# Mutating an antibody Fv against ThiS

The target was the thiamine biosynthesis protein ThiS from Thermodesulfobacteriota: MDIICNGEQKNISPLTTLQDLALTLGLNPRGIVAELNGKIVEHGSFAEHTLREGDRVELIRFVGGG

The starting design, numbered sequentially along each chain: VH: QVQLQQSGTELMRPGASVKISCKAFGYTFTDYYMNWMKQRPGQGLDWIGYIYPRSGITTNNRKFKGKATLTVDRSSSTAYMELSSLTSEDSAVYYCARRGETIFILDYWGQGTLVTVSA VL: DIVLTQSPTYLAVSLGQRATISCRASESFPEGFPHFLHWYQQKPGQPPKLLIYRASNLQSGIPARFSGSGSRTDFTLTINPVETDDVATYYCQQSLQRPYTFGSGTKLEIK

Backbone model:
């Protein structure tokens, strides 16, 4: 299924979660912020968000962790 | 030194279309979303939408769907916004602004483009 | 859509005193991660300039007399001490959810 991730089209497997997507991109879920379809999602709930066809996702490294 | 330079004042008639530009300097144009805002005289700011220059994929505020079309020319590091079917409600200053890489902020703004639509 | 209501609309402050500007959101910002509420300064004839990001972080190049705080629905921009260069209109802006929205604005004047 196709989503838009960080402004670009990406093909992903069915039942992929936000957490799976982050890990596939080599990102630490605890070190990023996600926006799913225009709403910010906290990292503790990434595994509860299964992605769907046409979802728009922004995954950005959190600067304030240093 | 990041800089966004917008095209000049546009004096337009109702029903026409106008295309305004925002040329980026001092950074990698394709790495940062470009946003557009509208500010009518004496009023606050409305977010119009953004475009990711690498892909050309846009996201618009539904309030401006059908009114504003966002595009880019990657070779000239220039973003464009076209406003269609102009009315007096479209008379405003329009800003482009870069979204910062890490935190969803508008860290650098263009100088603004005044669009005036006369009856 | 998240509505951001600023108060006061107009603020007159003596040089050297503290200015406090409030931004109230129609929806609560979640606790436990960054507040996506930002502050901008706009002088006449100029574009807005970023002052504070994520409620309390000072943007590079902005004087330390600007500070931000708040959580949930109530956010504050503080200018202390106020200087003549601070005469401007101030806006809060949220990027918690689309459409991104701006506050109604607060115009600061020196009395």
């Amino acid at each position: 299924m196709d989503i838009i991730c960080n402004g670009e089209q990406k093909n992903i497997s069915p039942l992929t979660t936000l957490q799976d997507l982050a890990l596939t991109l080599g990102l630490n879920p605890r070190g990023i912020v996600a926006e799913l379809n225009g709403k910010i999602v906290e990292h503790g709930s990434f595994a509860e968000h299964t992605l769907r066809e046409g979802d728009r996702v922004e995954l950005i490294r959190f600067v304030g962790g240093g | 030194q990041v800089q966004l330079q917008q095209s000049g004042t546009e004096l337009m008639r109702p029903g026409a279309s106008v295309k305004i530009s925002c040329k980026a300097f001092g950074y990698t144009f394709t790495d940062y979303y470009m946003n557009w805002m509208k500010q009518r005289p004496g009023q606050g700011l409305d977010w119009i939408g953004y475009i990711y220059p690498r892909s050309g994929i846009t996201t618009n505020n539904r309030k401006f769907k059908g009114k504003a079309t966002l595009t880019v020319d990657r070779s000239s590091s220039t973003a464009y916004m076209e406003l269609s079917s102009l009315t007096s409600e479209d008379s405003a200053v329009y800003y482009c602004a870069r979204r910062g890489e890490t935190i969803f902020i508008l860290d650098y703004w263009g100088q603004g483009t005044l669009v005036t639509v006369s009856a | 859509d998240i509505v951001l209501t600023q108060s006061p609309t107009y603020l007159a402050v003596s040089l050297g005193q503290r200015a406090t500007i409030s931004c109230r959101a129609s929806e609560s910002f979640p606790e436990g991660f960054p507040h996506f509420l930002h502050w901008y300064q706009q002088k006449p004839g100029q574009p807005p300039k970023l002052l504070i990001y994520r409620a309390s972080n000072l943007q590079s190049g902005i004087p330390a007399r600007f500070s931000g705080s708040g959580s949930r629905t109530d956010f504050t921009l503080t200018i202390n001490p106020v200087e003549t260069d601070d005469v401007a209109t101030y806006y809060c802006q949220q990027s918690l959810q689309r459409p991104y929205t701006f506050g109604s604005g607060t115009k600061l004047e020196i009395k």

Every structure and binding outcome here was computed, not measured in an experiment.

## Round 1: leucine in place of VL Phe36

With leucine at VL position 36, the design ranked about the same, so the starting sequence remained the working design. In CDR-L1, phenylalanine had touched target Val33 and Ile40. The smaller leucine reached only Ile40, at no apparent cost.

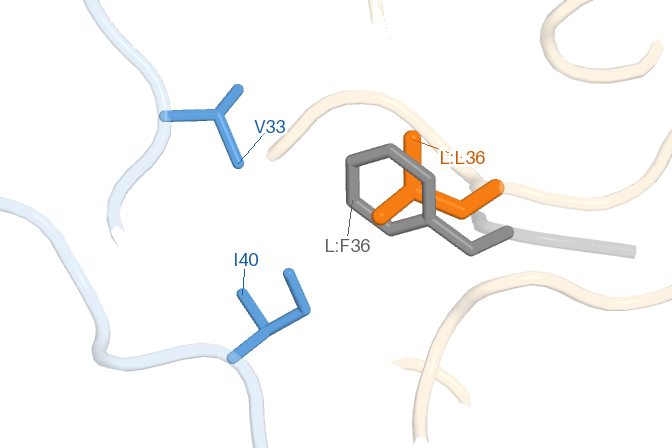
Leucine (orange) in place of VL Phe36 (gray), with target Val33 and Ile40 (blue). Dashes in these pictures mark polar contacts in a single prediction; some don't hold up in repeat predictions, and the text doesn't count them.

## Round 2: valine in place of VH Thr59, aspartate in place of VL Tyr100

Valine and aspartate together left predicted affinity essentially unchanged and were dropped. Lacking threonine's hydroxyl, valine lost a hydrogen bond to target Arg56 and only grazed it. Aspartate gave up tyrosine's hydrogen bond to target Glu35. VH Thr58 also lost its backbone bond to Arg56, and VH Thr102 its contact with target Val63. The contacts do not explain why these losses were tolerated.

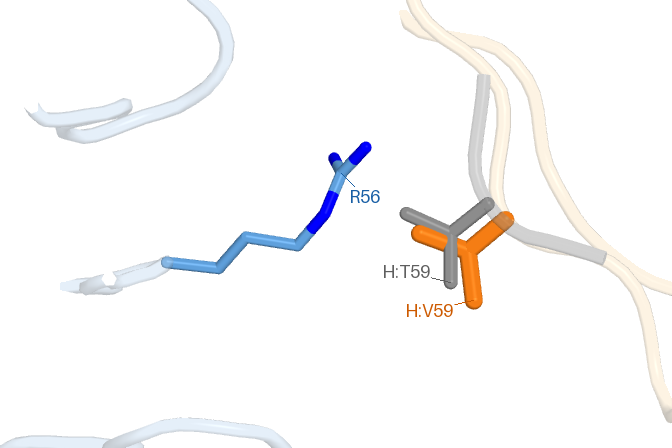
Valine in place of VH Thr59, with target Arg56.

## Round 3: leucine in place of VH Phe104

This CDR-H3 leucine ranked level with the working design and was set aside. Phenylalanine had rested against target Glu58 and Ile60; leucine retained only the hydrophobic contact with Ile60.

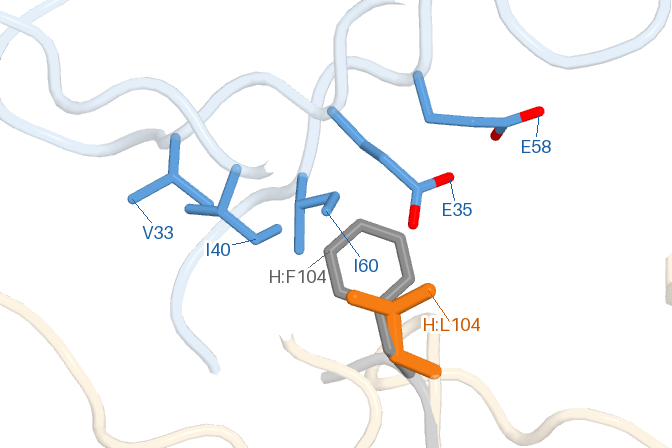
Leucine in place of VH Phe104, with target Val33, Glu35, Ile40, Glu58 and Ile60.

## Round 4: valine in place of VL Leu96

The valine variant was predicted to bind about as well and was not kept. The shorter CDR-L3 side chain stopped packing against target Ile40, but the hydrogen bond between their backbones survived and may have mattered more.

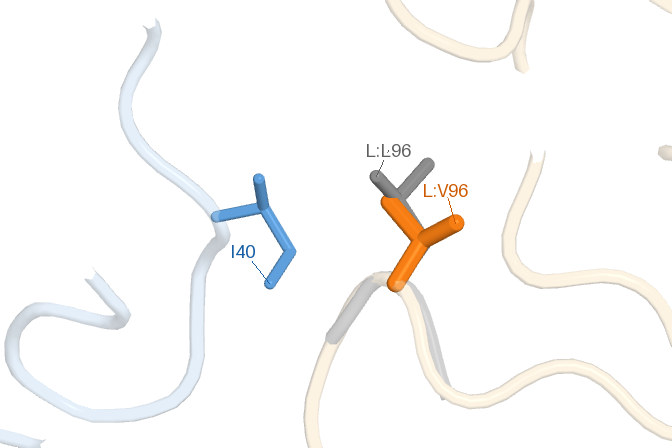
Valine in place of VL Leu96, with target Ile40.

## Round 5: threonine in place of VL Asn57, glutamate in place of VL Gln59

These two CDR-L2 mutations made no real difference to the ranking and were discarded. Neither position steadily touched the target, before or after.

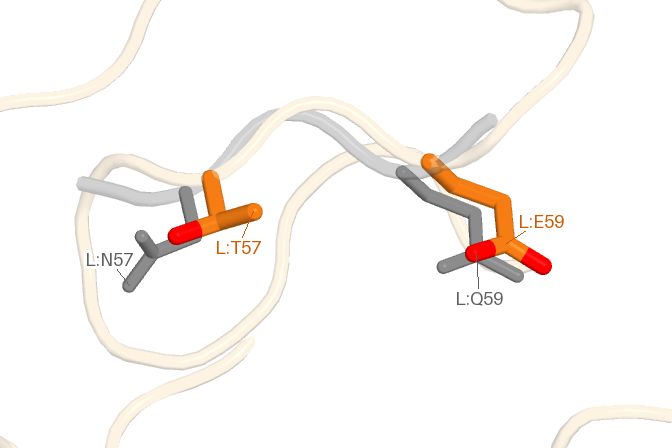
Threonine in place of VL Asn57 and glutamate in place of VL Gln59, with no target residue close enough to draw.

## Round 6: serine in place of VH Tyr32, phenylalanine in place of VH Ile103

Predicted affinity held steady with serine and phenylalanine, so the working design stood. VH position 32 made no lasting target contact either way. In CDR-H3, isoleucine had only brushed target Ile60, whereas the larger ring lay against target Val33 and Phe62, without evident benefit to the pair.

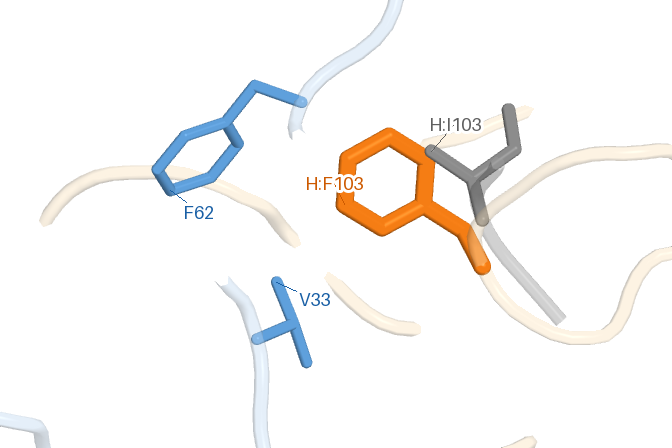
Phenylalanine in place of VH Ile103, with target Val33 and Phe62.

## Round 7: histidine in place of VL Phe33, methionine in place of VL Leu96

Histidine and methionine were roughly neutral by the score and were not adopted. Phenylalanine had contacted target Ile40 and Glu42. The polar histidine ring touched target Ile40 through His43 and hydrogen-bonded to the backbones of Val41, Glu42 and His43. Methionine preserved leucine's packing and backbone bond with target Ile40. Extra contacts did not guarantee a higher rank.

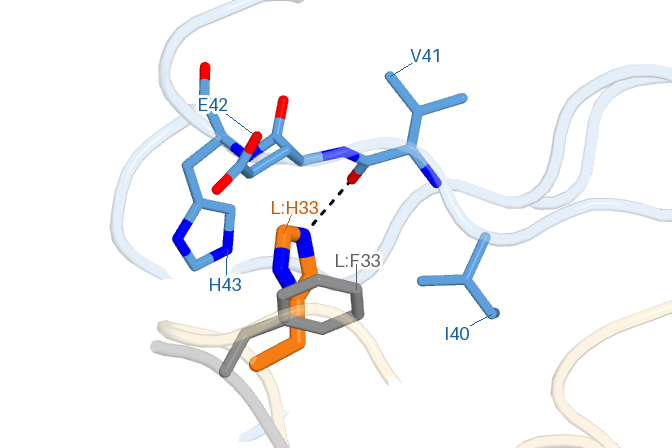
Histidine in place of VL Phe33, with target Ile40, Val41, Glu42 and His43.

## Round 8: leucine in place of VH Thr59

With leucine at VH position 59, the Fv was predicted to bind more tightly and became the working design. This CDR-H2 residue traded its hydrogen bond to target Arg56 for packing against it, while VH Thr102 lost touch with target Val63. Arginine has a long hydrocarbon stem, which leucine plausibly reached better than the shorter valine of round 2.

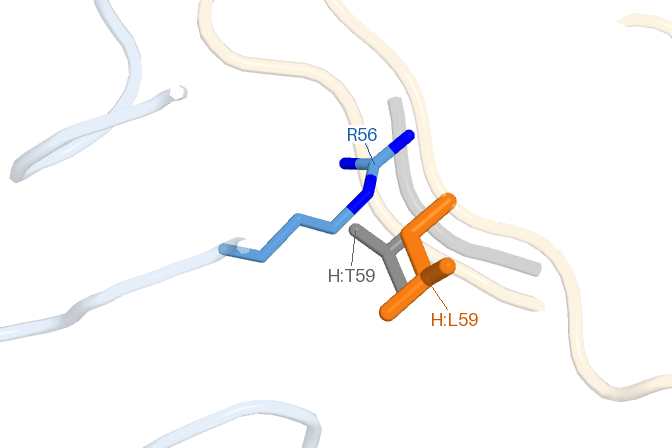
Leucine in place of VH Thr59, with target Arg56.

## Round 9: phenylalanine in place of VH Tyr52, lysine in place of VL Arg98

Predicted affinity increased with phenylalanine and lysine, and both were carried forward. Phenylalanine covered target Gly7 and Glu8 as tyrosine had. In CDR-L3, lysine kept arginine's packing and backbone bond with target Gly38 and added a salt bridge to target Glu35, which lost its hydrogen bond to VL Tyr100. VH Phe104 also gained packing against target Ile40 and Ile60. The new charge pair may have helped, but neither mutation was tested alone.

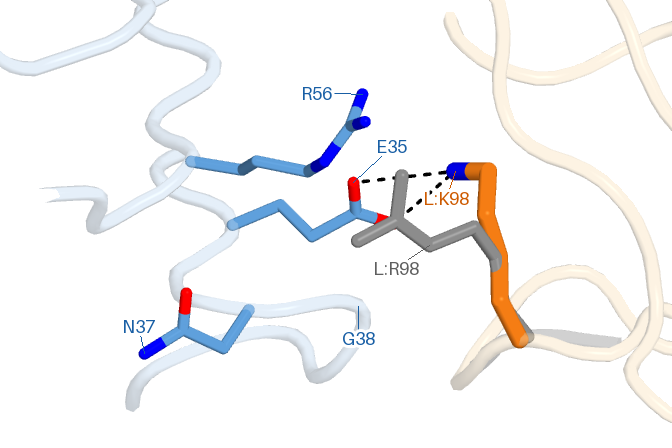
Lysine in place of VL Arg98, with target Glu35, Asn37, Gly38 and Arg56.

## Round 10: tyrosine in place of VL Phe36

The tyrosine variant ranked lower and was rejected. It kept contact with target Ile40 but lost target Val33. Leucine had lost that contact harmlessly in round 1, so the problem may have been fitting an added hydroxyl beside this hydrophobic patch.

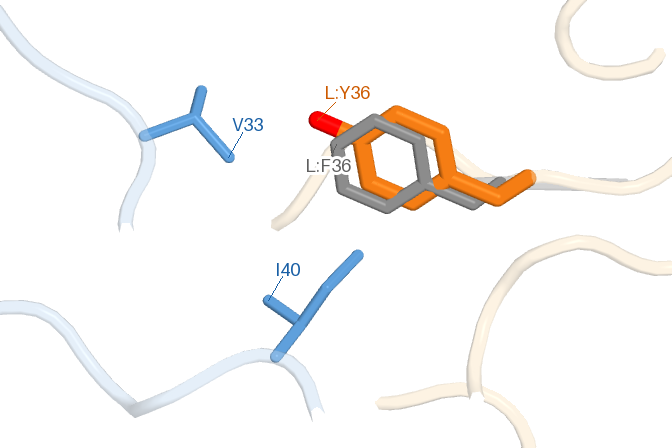
Tyrosine in place of VL Phe36, with target Val33 and Ile40.

## Round 11: tyrosine in place of VH Arg54, methionine in place of VH Phe104

With tyrosine and methionine, the design was predicted to bind far more weakly, and neither was kept. Uncharged tyrosine touched target Glu8 but could not replace arginine's salt bridge to it, and VH Phe52 lost its Glu8 contact too. Methionine retained target Ile40 and Ile60 but not Glu58. Losing contacts at both glutamates may have been costly, though the mutations' effects could not be separated.

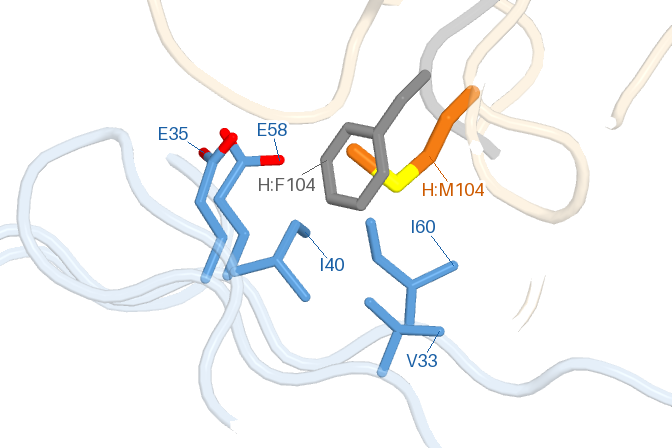
Methionine in place of VH Phe104, with target Val33, Glu35, Ile40, Glu58 and Ile60.

## Round 12: tryptophan in place of VH Leu59, valine in place of VL Phe33

The tryptophan and valine pair was superior by the score and entered the working design. Tryptophan's broad ring kept the contact with target Arg56 and extended to Asn37 and Gly38. Valine held target Ile40 and Glu42 but gave up Val41 and His43, which phenylalanine had by then also reached. Neighboring VL Pro34 gained contact with target Val33. Wider coverage by tryptophan would fit round 8, but either mutation could have contributed.

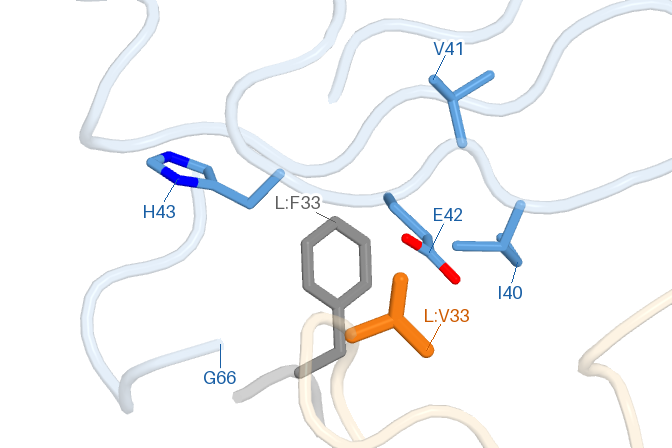
Valine in place of VL Phe33, with target Ile40, Val41, Glu42, His43 and Gly66.

## Round 13: alanine in place of VH Thr58, lysine in place of VH Glu101

Alanine and lysine left the ranking about where it was and were dropped. Alanine maintained the backbone hydrogen bond to target Arg56. In CDR-H3, glutamate had made no steady target contact, and lysine merely skimmed target Ile60.

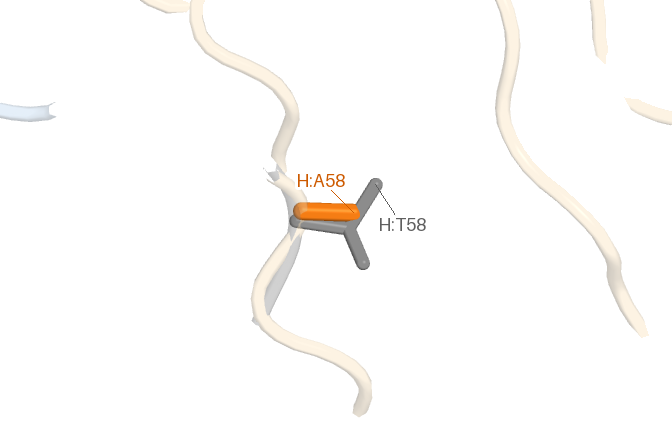
Alanine in place of VH Thr58, with no target residue near enough to show.

## Round 14: lysine in place of VH Arg54

This CDR-H2 lysine gave similar predicted affinity, so arginine stayed. Packing and a salt bridge with target Glu8 dwindled to a glancing touch, while VH Tyr33 and Ser55 lost packing against target Gly7 and Glu8, respectively. The bridge thus seemed dispensable, and its loss alone probably did not explain round 11.

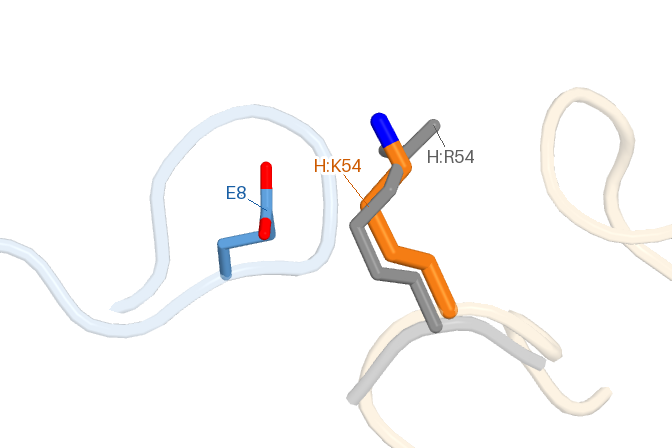
Lysine in place of VH Arg54, with target Glu8.

## Round 15: alanine in place of VH Thr58

Tried alone, this alanine ranked about the same and was not retained. The hydrogen bond to target Arg56 persisted, as expected for one made by the binder's backbone.

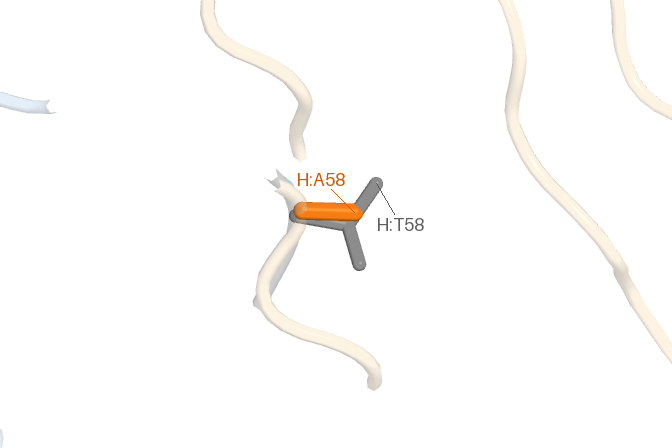
Alanine in place of VH Thr58, with no target residue within drawing range.

## The resulting design and what ThiS wants

The best design came from round 12: VH: QVQLQQSGTELMRPGASVKISCKAFGYTFTDYYMNWMKQRPGQGLDWIGYIFPRSGITWNNRKFKGKATLTVDRSSSTAYMELSSLTSEDSAVYYCARRGETIFILDYWGQGTLVTVSA VL: DIVLTQSPTYLAVSLGQRATISCRASESFPEGVPHFLHWYQQKPGQPPKLLIYRASNLQSGIPARFSGSGSRTDFTLTINPVETDDVATYYCQQSLQKPYTFGSGTKLEIK

It carried VH Phe52 and Trp59 with VL Val33 and Lys98. It ranked far higher than the start, and its predicted interface was moderately confident.

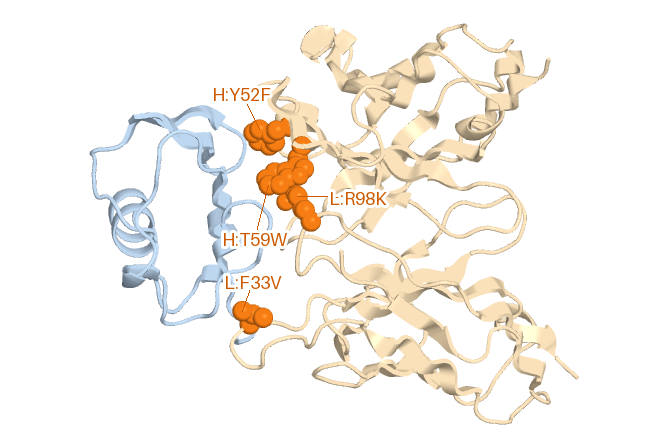
The whole final complex, with the target pale blue, the binder pale orange and side chains that differ from the start as orange spheres.

The predictions favored a large hydrophobic side chain at VH position 59, against target Arg56; leucine there was the only gain traced to a single mutation. As members of pairs, they also favored VH Trp59, VL Lys98 opposite target Glu35, VH Phe52 over target Gly7 and Glu8, and a compact VL Val33 beside target Ile40 and Glu42.

Nonpolar side chains at VH positions 103 and 104 and VL positions 34 and 36 covered the target's hydrophobic Val33, Ile40, Ile60 and Phe62. VH Tyr33 and Arg99, never varied, supplied polar partners for target Glu58. Backbone hydrogen bonds from VH position 58 and VL positions 96 and 98 survived side-chain swaps at those sites.

The predictions argued against tyrosine at VL position 36, and against combining VH Tyr54 with VH Met104. Mutating residues that never reached the target brought no predicted benefit.